Interviewer: The target is the DUF5405 domain-containing protein from Roseburia intestinalis.

Its sequence: MDKLVVELQDGYFVEIDSLNHTLRQRYAGQDKDGNEKESVRTIGYFGDMKQCIKALLERYPRELSEKAQISFDEYLELLDKAYMRSEQLVNRIGKRQGEI

The starting minibinder: GEKAAKIKAAFAARIVLVVAKIISTSPSKVFSSKEEAEDLFDFIIDIIKDLIKEVKDDESDELSEILEKILKNLKSFKKKFVNS

Here is the predicted structure of the unmutated complex.
């Protein structure tokens, strides 16, 4: 069964097949020996991408509130990255990839 | 205060990065129609507008200025994508 995987931010991704849009999250944990272990949790099953994003956005305020120790430099870097990405979106649609 | 404004700006930035990832994957595969895509962009734009207002109320002008530039780009992208 072929699945489209849409990688998002903060370990979130969406798996799309003929039945579902499934929102999942990779996160870091540790095994019994203290070694780093990547785990995956399923957030939910949805009918389209908008519903996946709504569910994701409901989780972010809690996660950010629990990790309230964001440095000023880290903060500005995140905003600059977001701004650059938004400019890339506008430029890409204007040029049509692969056709100039 | 200032901590609250930083959390709101961080939330807005992550939203923008999520949208960028969705668009970069393949809009034709992700969305079944331009209407579906427009609905998502309208939802996102409204959230960003509300966050900008809250950041301004916390008197974080530097943060709100960057967020407004981002909002302008999102609106421009939506307009071009929907009308293309």
């Amino acid at each position: 069964m072929d699945k489209l995987v849409v990688e998002l931010q903060d370990g979130y991704f969406v798996e799309i097949d003929s039945l579902n849009h499934t929102l999942r999250q990779r996160y870091a944990g540790q095994d019994k020996d203290g070694n780093e272990k990547e785990s995956v949790r399923t957030i939910g099953y949805f009918g389209d991408m908008k519903q996946c994003i709504k569910a994701l956005l409901e989780r972010y305020p809690r996660e950010l509130s629990e990790k309230a120790q964001i440095s000023f430099d880290e903060y500005l870097e995140l905003l600059d990255k977001a701004y650059m990405r938004s400019e890339q979106l506008v430029n890409r649609i204007g040029k049509r990839q692969g056709e100039i | 205060g200032e901590k609250a404004a930083k959390i709101k700006a961080a939330f807005a930035a992550r939203i923008v990065l999520v949208v960028a990832k969705i668009i970069s994957t393949s809009p034709s595969k992700v969305f079944s129609s331009k209407e579906e895509a427009e609905d998502l962009f309208d939802f996102i734009i409204d959230i960003i507008k509300d966050l900008i207002k809250e950041v301004k109320d916390d008197e974080s002008d530097e943060l709100s200025e960057i967020l407004e530039k981002i909002l302008k780009n999102l609106k421009s992208f939506k307009k071009k994508f929907v009308n293309s």

Designer: Every structure and outcome here is a computed prediction, not an assay result.

Interviewer: Would you expect R14S to loosen the binder's hold?

Designer: No, the predicted hold is about unchanged. In the binder's first helix, Arg14 forms a salt bridge with target Asp10 and lies against Tyr60 and Leu64. Serine keeps only Tyr60, and the contacts don't explain why that costs so little. The starting design remains our template, the best so far.

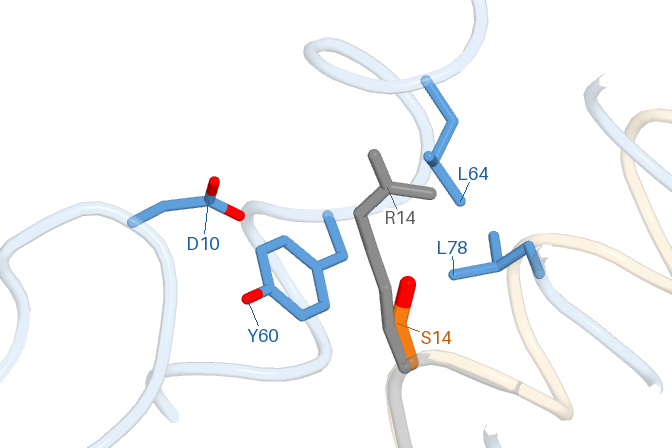
R14S, with the old side chain gray, the new one orange, and target Asp10, Tyr60, Leu64 and Leu78 blue. Here and below, any dashes link polar atoms that lie close in one sampled model; the description keeps to bonds found in a majority of the models.

Interviewer: Can A10T be regarded as beneficial?

Designer: No, it looks inconsequential in the model. Ala10, also in the first helix, touches target Leu64 and Tyr75, while threonine meets Leu78 instead. Trading one hydrophobic patch for another may simply balance out, and alanine stays.

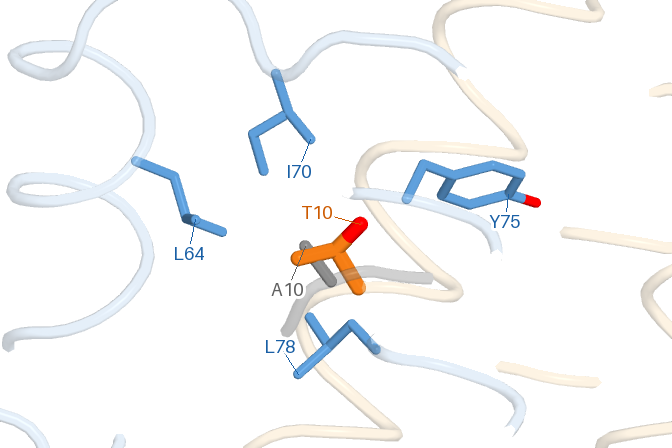
A10T with target Leu64, Tyr75 and Leu78.

Interviewer: Does K29L push affinity up or down?

Designer: Neither, the prediction suggests. This binder loop position only grazes target Leu4, whether it holds lysine or leucine, so the added hydrophobicity probably has little to work with. The template stands.

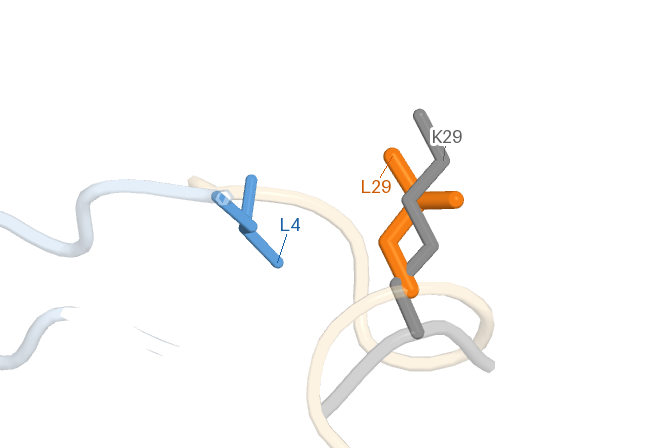
K29L with target Leu4.

Interviewer: Can you tell me whether R14K improves or worsens binding?

Designer: It improves predicted binding, and this mutant becomes the template. Lysine preserves the salt bridge to target Asp10 and the contact with Tyr60, but rests against Leu78 in place of Leu64. Its slimmer tip may fit better where a charge sits beside hydrophobic residues.

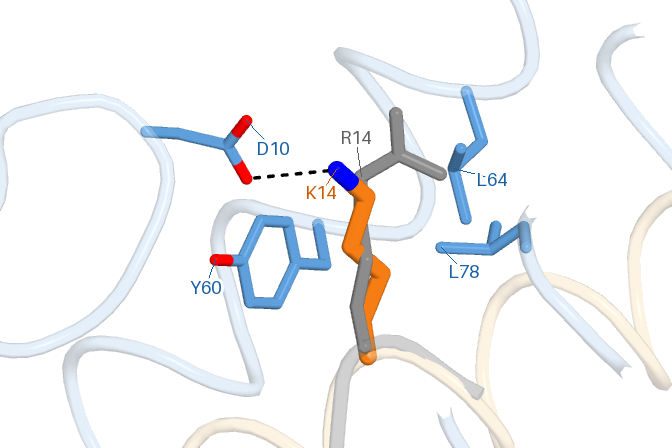
R14K with target Asp10, Tyr60, Leu64 and Leu78.

Interviewer: Does S84Q leave affinity intact?

Designer: Yes, computed affinity is intact. Ser84, the binder's last residue, has no lasting contact with the target, and glutamine merely brushes its Ile93. The swap isn't kept.

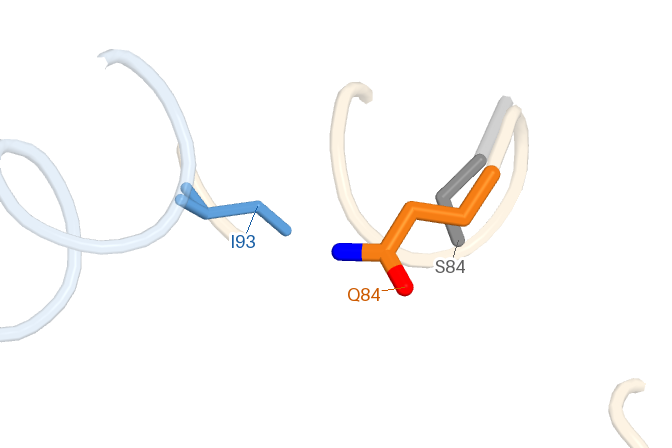
S84Q with target Ile93.

Interviewer: Does binding survive I66R?

Designer: Yes, at about the same predicted strength. Ile66, in the binder's third helix, hardly reaches target Leu79, whereas arginine forms a salt bridge with Asp80. Exposed charge pairs compete with water, which might limit the benefit. The template doesn't change.

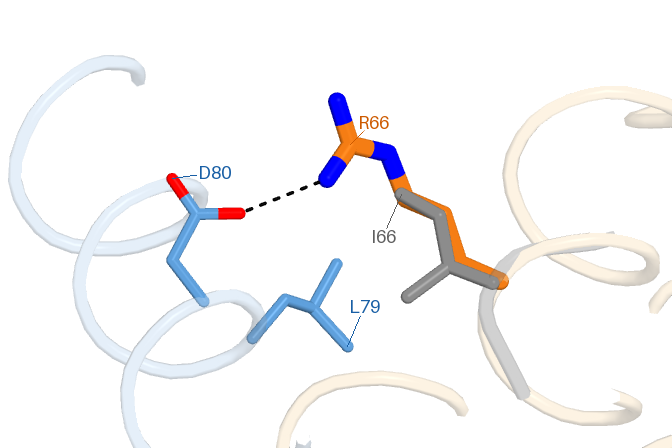
I66R with target Leu79 and Asp80.

Interviewer: Would you expect K6R to loosen the hold?

Designer: No, the modelled hold is much the same. Early in the binder's first helix, both long, positive side chains lie against target Phe72 and Tyr75, apparently doing the same job. Lysine stays.

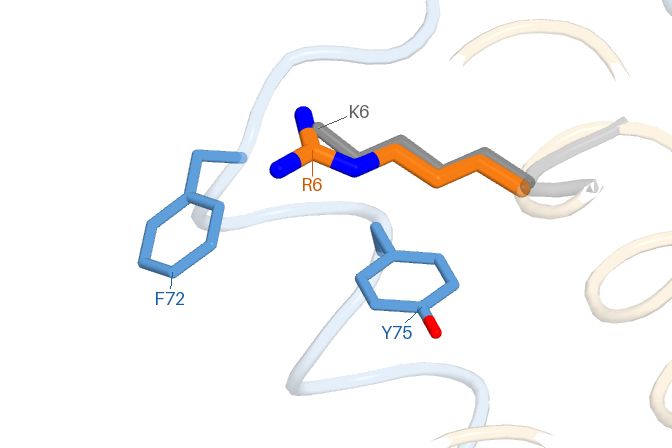
K6R with target Phe72 and Tyr75.

Interviewer: Is F11V beneficial for engaging the target?

Designer: Yes, it is predicted to be, and it joins the template. In the first helix, Phe11 contacts target Leu57, Tyr60 and Pro61. Valine gives up Leu57, but the binder's Ile15, one turn along, gains target Ile53, Leu56 and Tyr60. Removing the bulky ring may let the helix settle closer, although the binder's loop loses touch with target Met49.

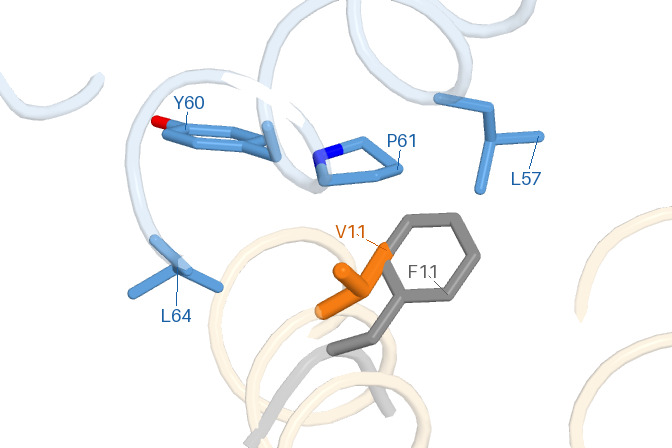
F11V with target Leu57, Tyr60, Pro61 and Leu64.

Interviewer: I'd welcome your opinion on whether I15F moves affinity up or down.

Designer: Sharply down, by prediction. The binder's Ile15 nestles among target Ile53, Leu56, Leu57 and Tyr60. Phenylalanine loses Tyr60, and the binder's Lys6, Ala9 and Lys14 also shed contacts. The rigid ring probably fits poorly enough to disturb the whole helix, so it is dropped.

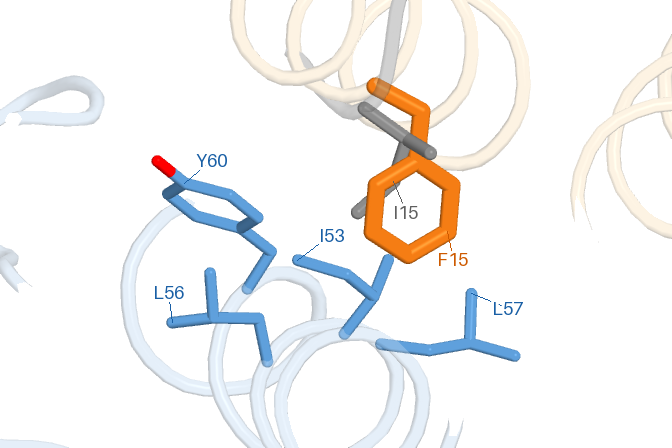
I15F with target Ile53, Leu56, Leu57 and Tyr60.

Interviewer: Does I15V improve or worsen binding?

Designer: It worsens binding in the model, though less severely. Valine is just one carbon smaller than isoleucine, yet of that target cluster it reaches only Leu57. Together, the two mutants suggest that this site needs a particular size and shape. Isoleucine stays.

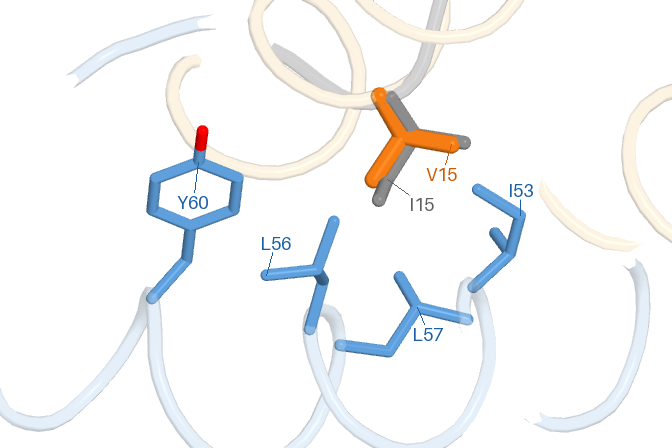
I15V with target Ile53, Leu56, Leu57 and Tyr60.

Interviewer: Does I70N leave affinity intact?

Designer: No, predicted affinity drops, so the template stands. Ile70, in the binder's third helix, sits against target Ala82 and Tyr83. Asparagine keeps both and adds hydrogen bonds to Ser86 and the backbone of Tyr83. Those bonds may not repay the cost of pulling a polar group out of water.

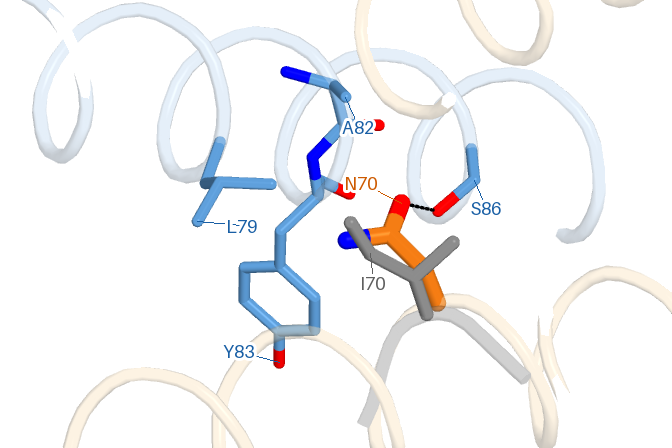
I70N with target Leu79, Ala82, Tyr83 and Ser86.

Interviewer: Does binding survive K14A intact?

Designer: No, it weakens greatly in the prediction, and lysine stays. Alanine touches target Tyr60 but loses Leu78 and the Asp10 salt bridge, while the binder's Val11 and Ile15 lose packing too. Serine was tolerated in the starting design without that bridge, so charge alone can't explain this. Perhaps the helix, as now seated, depends more on this position.

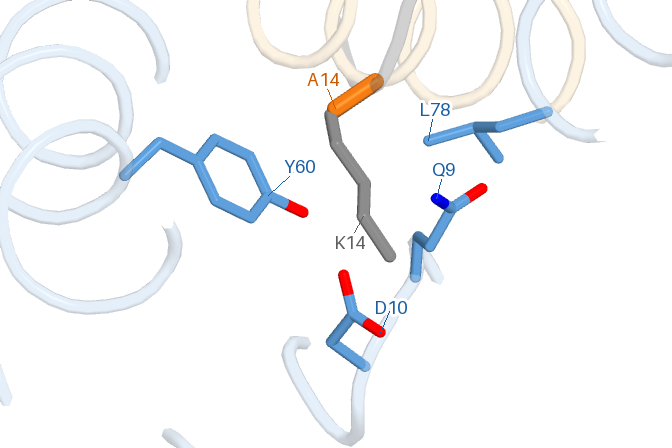
K14A with target Gln9, Asp10, Tyr60 and Leu78.

Interviewer: Would you expect F43L and I70L together to loosen the hold?

Designer: Yes, the computed hold loosens, and neither is kept. Phe43, in the binder's second helix, spans target Lys50, Lys54 and Leu57, and leucine loses Lys50. At binder position 70, leucine only skims target Ala82 and Tyr83, where isoleucine packed. Both seem to fit less snugly, but I can't divide the blame.

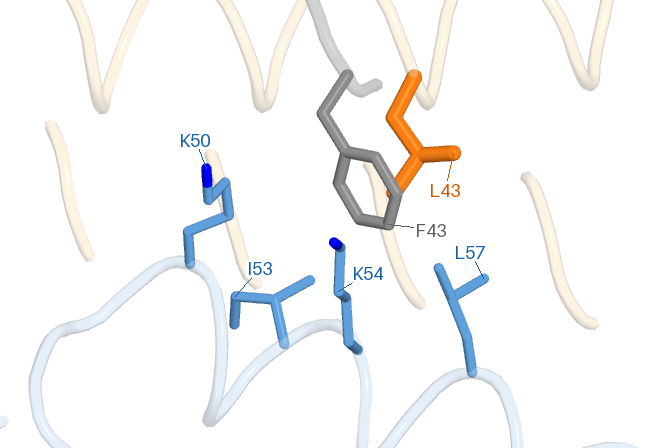
F43L with target Lys50, Ile53, Lys54 and Leu57.

Interviewer: Can I66R with K80L be regarded as beneficial?

Designer: Yes, the pair is predicted to help, and both enter the template. In the binder's third helix, Ile66 touches target Leu79, while arginine adds Leu76 and a salt bridge to Asp80. Further along, leucine keeps Lys80's contact with target Ile93, plausibly a better match for a nonpolar side chain, and adds Gln97. I66R alone was neutral on an earlier template and K80L is never tried alone, so the credit goes to the pair.

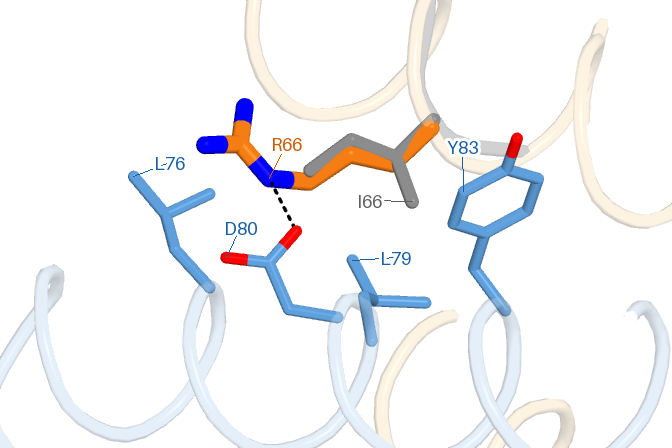
I66R with target Leu76, Leu79, Asp80 and Tyr83.

Interviewer: On this template, does S84Q push affinity up or down?

Designer: Neither direction, going by the model. The binder's terminal serine grazes target Gln97, and glutamine grazes Ile93 as well. Such glancing contacts seem to matter little, and serine stays.

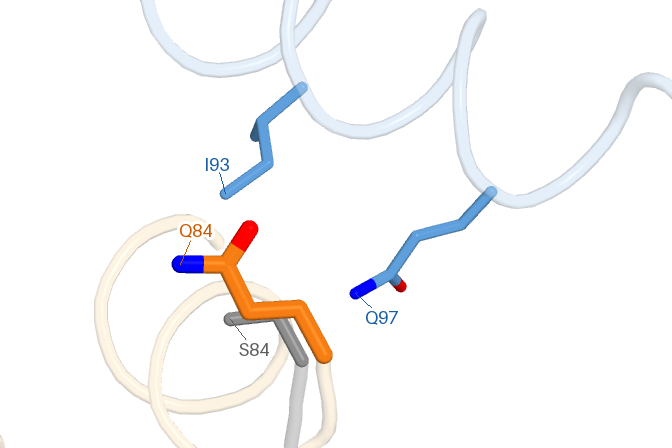
S84Q with target Ile93 and Gln97.

Interviewer: Can you tell me whether A9Y improves or worsens binding?

Designer: It worsens predicted binding and is left out. Ala9, in the binder's first helix, tucks against target Leu79, but tyrosine meets Tyr75 instead. The ring may be too large for the space alanine occupies.

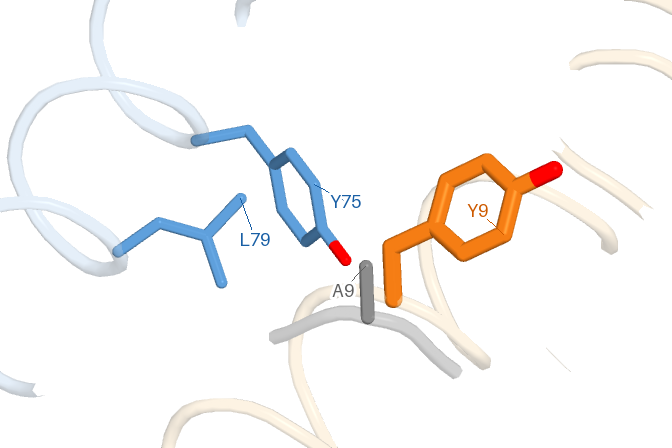
A9Y with target Tyr75 and Leu79.

Interviewer: Does K14Y leave affinity intact?

Designer: No, modelled affinity falls steeply, so lysine remains. Tyrosine keeps target Tyr60 and picks up Gln9, but loses Leu78 and replaces the Asp10 salt bridge with a hydrogen bond. As with alanine, the binder's Ile15 loses target Ile53 and Leu56, which suggests that lysine helps hold its neighbour in place.

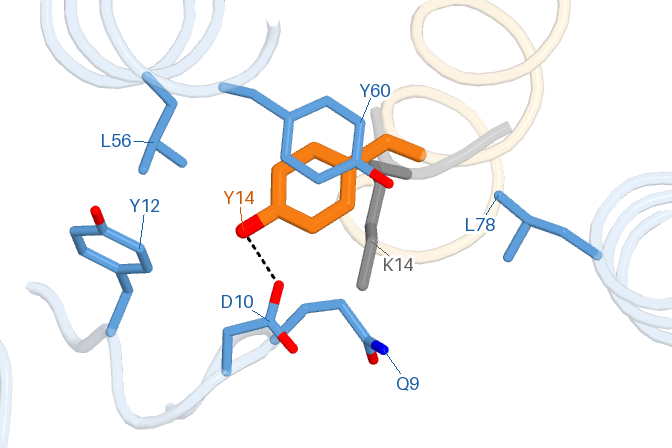
K14Y with target Gln9, Asp10, Tyr60 and Leu78.

Interviewer: Does binding survive S24L with S84Q?

Designer: No, it is predicted to weaken greatly, and the binder shifts on the target. Ser24, in the first helix, lightly touches target Leu89 and Arg92, while leucine brushes Val90 and Ile93. Either terminal residue just grazes target Gln97. In the new pose, the binder's Lys14 loses target Asp10. Since S84Q alone is neutral on this template, suspicion falls on the bulkier Leu24, though it is never tried alone. Neither swap is kept.

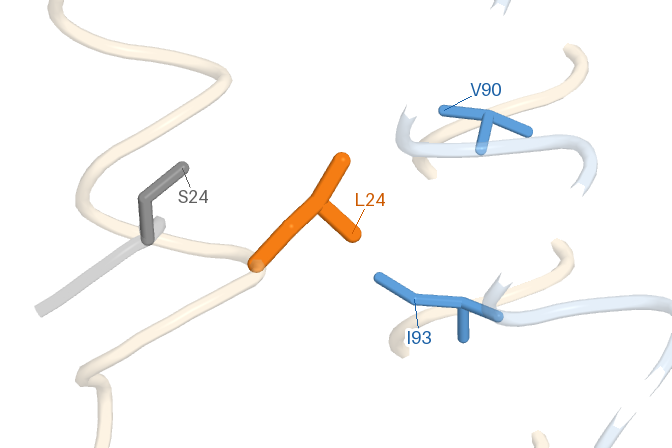
S24L with target Val90 and Ile93, the old binder overlaid on the new pose.

Interviewer: Which design comes out best?

Designer: The template carrying F11V, R14K, I66R and K80L. It is predicted to bind far better than the start, with a confidently modelled interface.

Its sequence: GEKAAKIKAAVAAKIVLVVAKIISTSPSKVFSSKEEAEDLFDFIIDIIKDLIKEVKDDESDELSERLEKILKNLKSFKKLFVNS

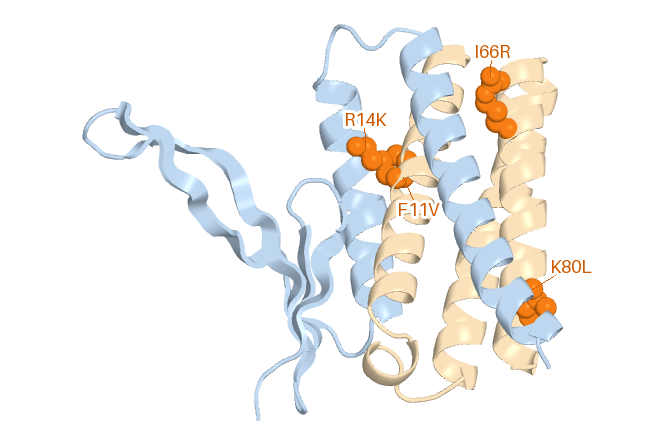
The final complex, with the target pale blue, the binder pale orange and the changed side chains as orange spheres.

Interviewer: What does this target want from a binder?

Designer: The predictions favor a closely fitted, largely hydrophobic face with charge pairs alongside. In the binder's first helix, that means a small residue at 9, compact valine at 11, lysine at 14 reaching target Asp10 and Leu78, and isoleucine at 15 filling the site among target Ile53, Leu56, Leu57 and Tyr60.

From the other helices, they favor keeping Phe43 across target Lys50, Lys54 and Leu57, and Ile70 against target Ala82 and Tyr83. The binder's Arg66 and Leu80 are favored as a pair, meeting target Asp80 and Ile93 respectively.

They argue against aromatic rings at binder positions 9, 11, 14 and 15, trimming Lys14 or Ile15, polar asparagine at 70, and probably extra bulk at 24. Swaps at the fringe, such as 29 and 84, offer little predicted gain.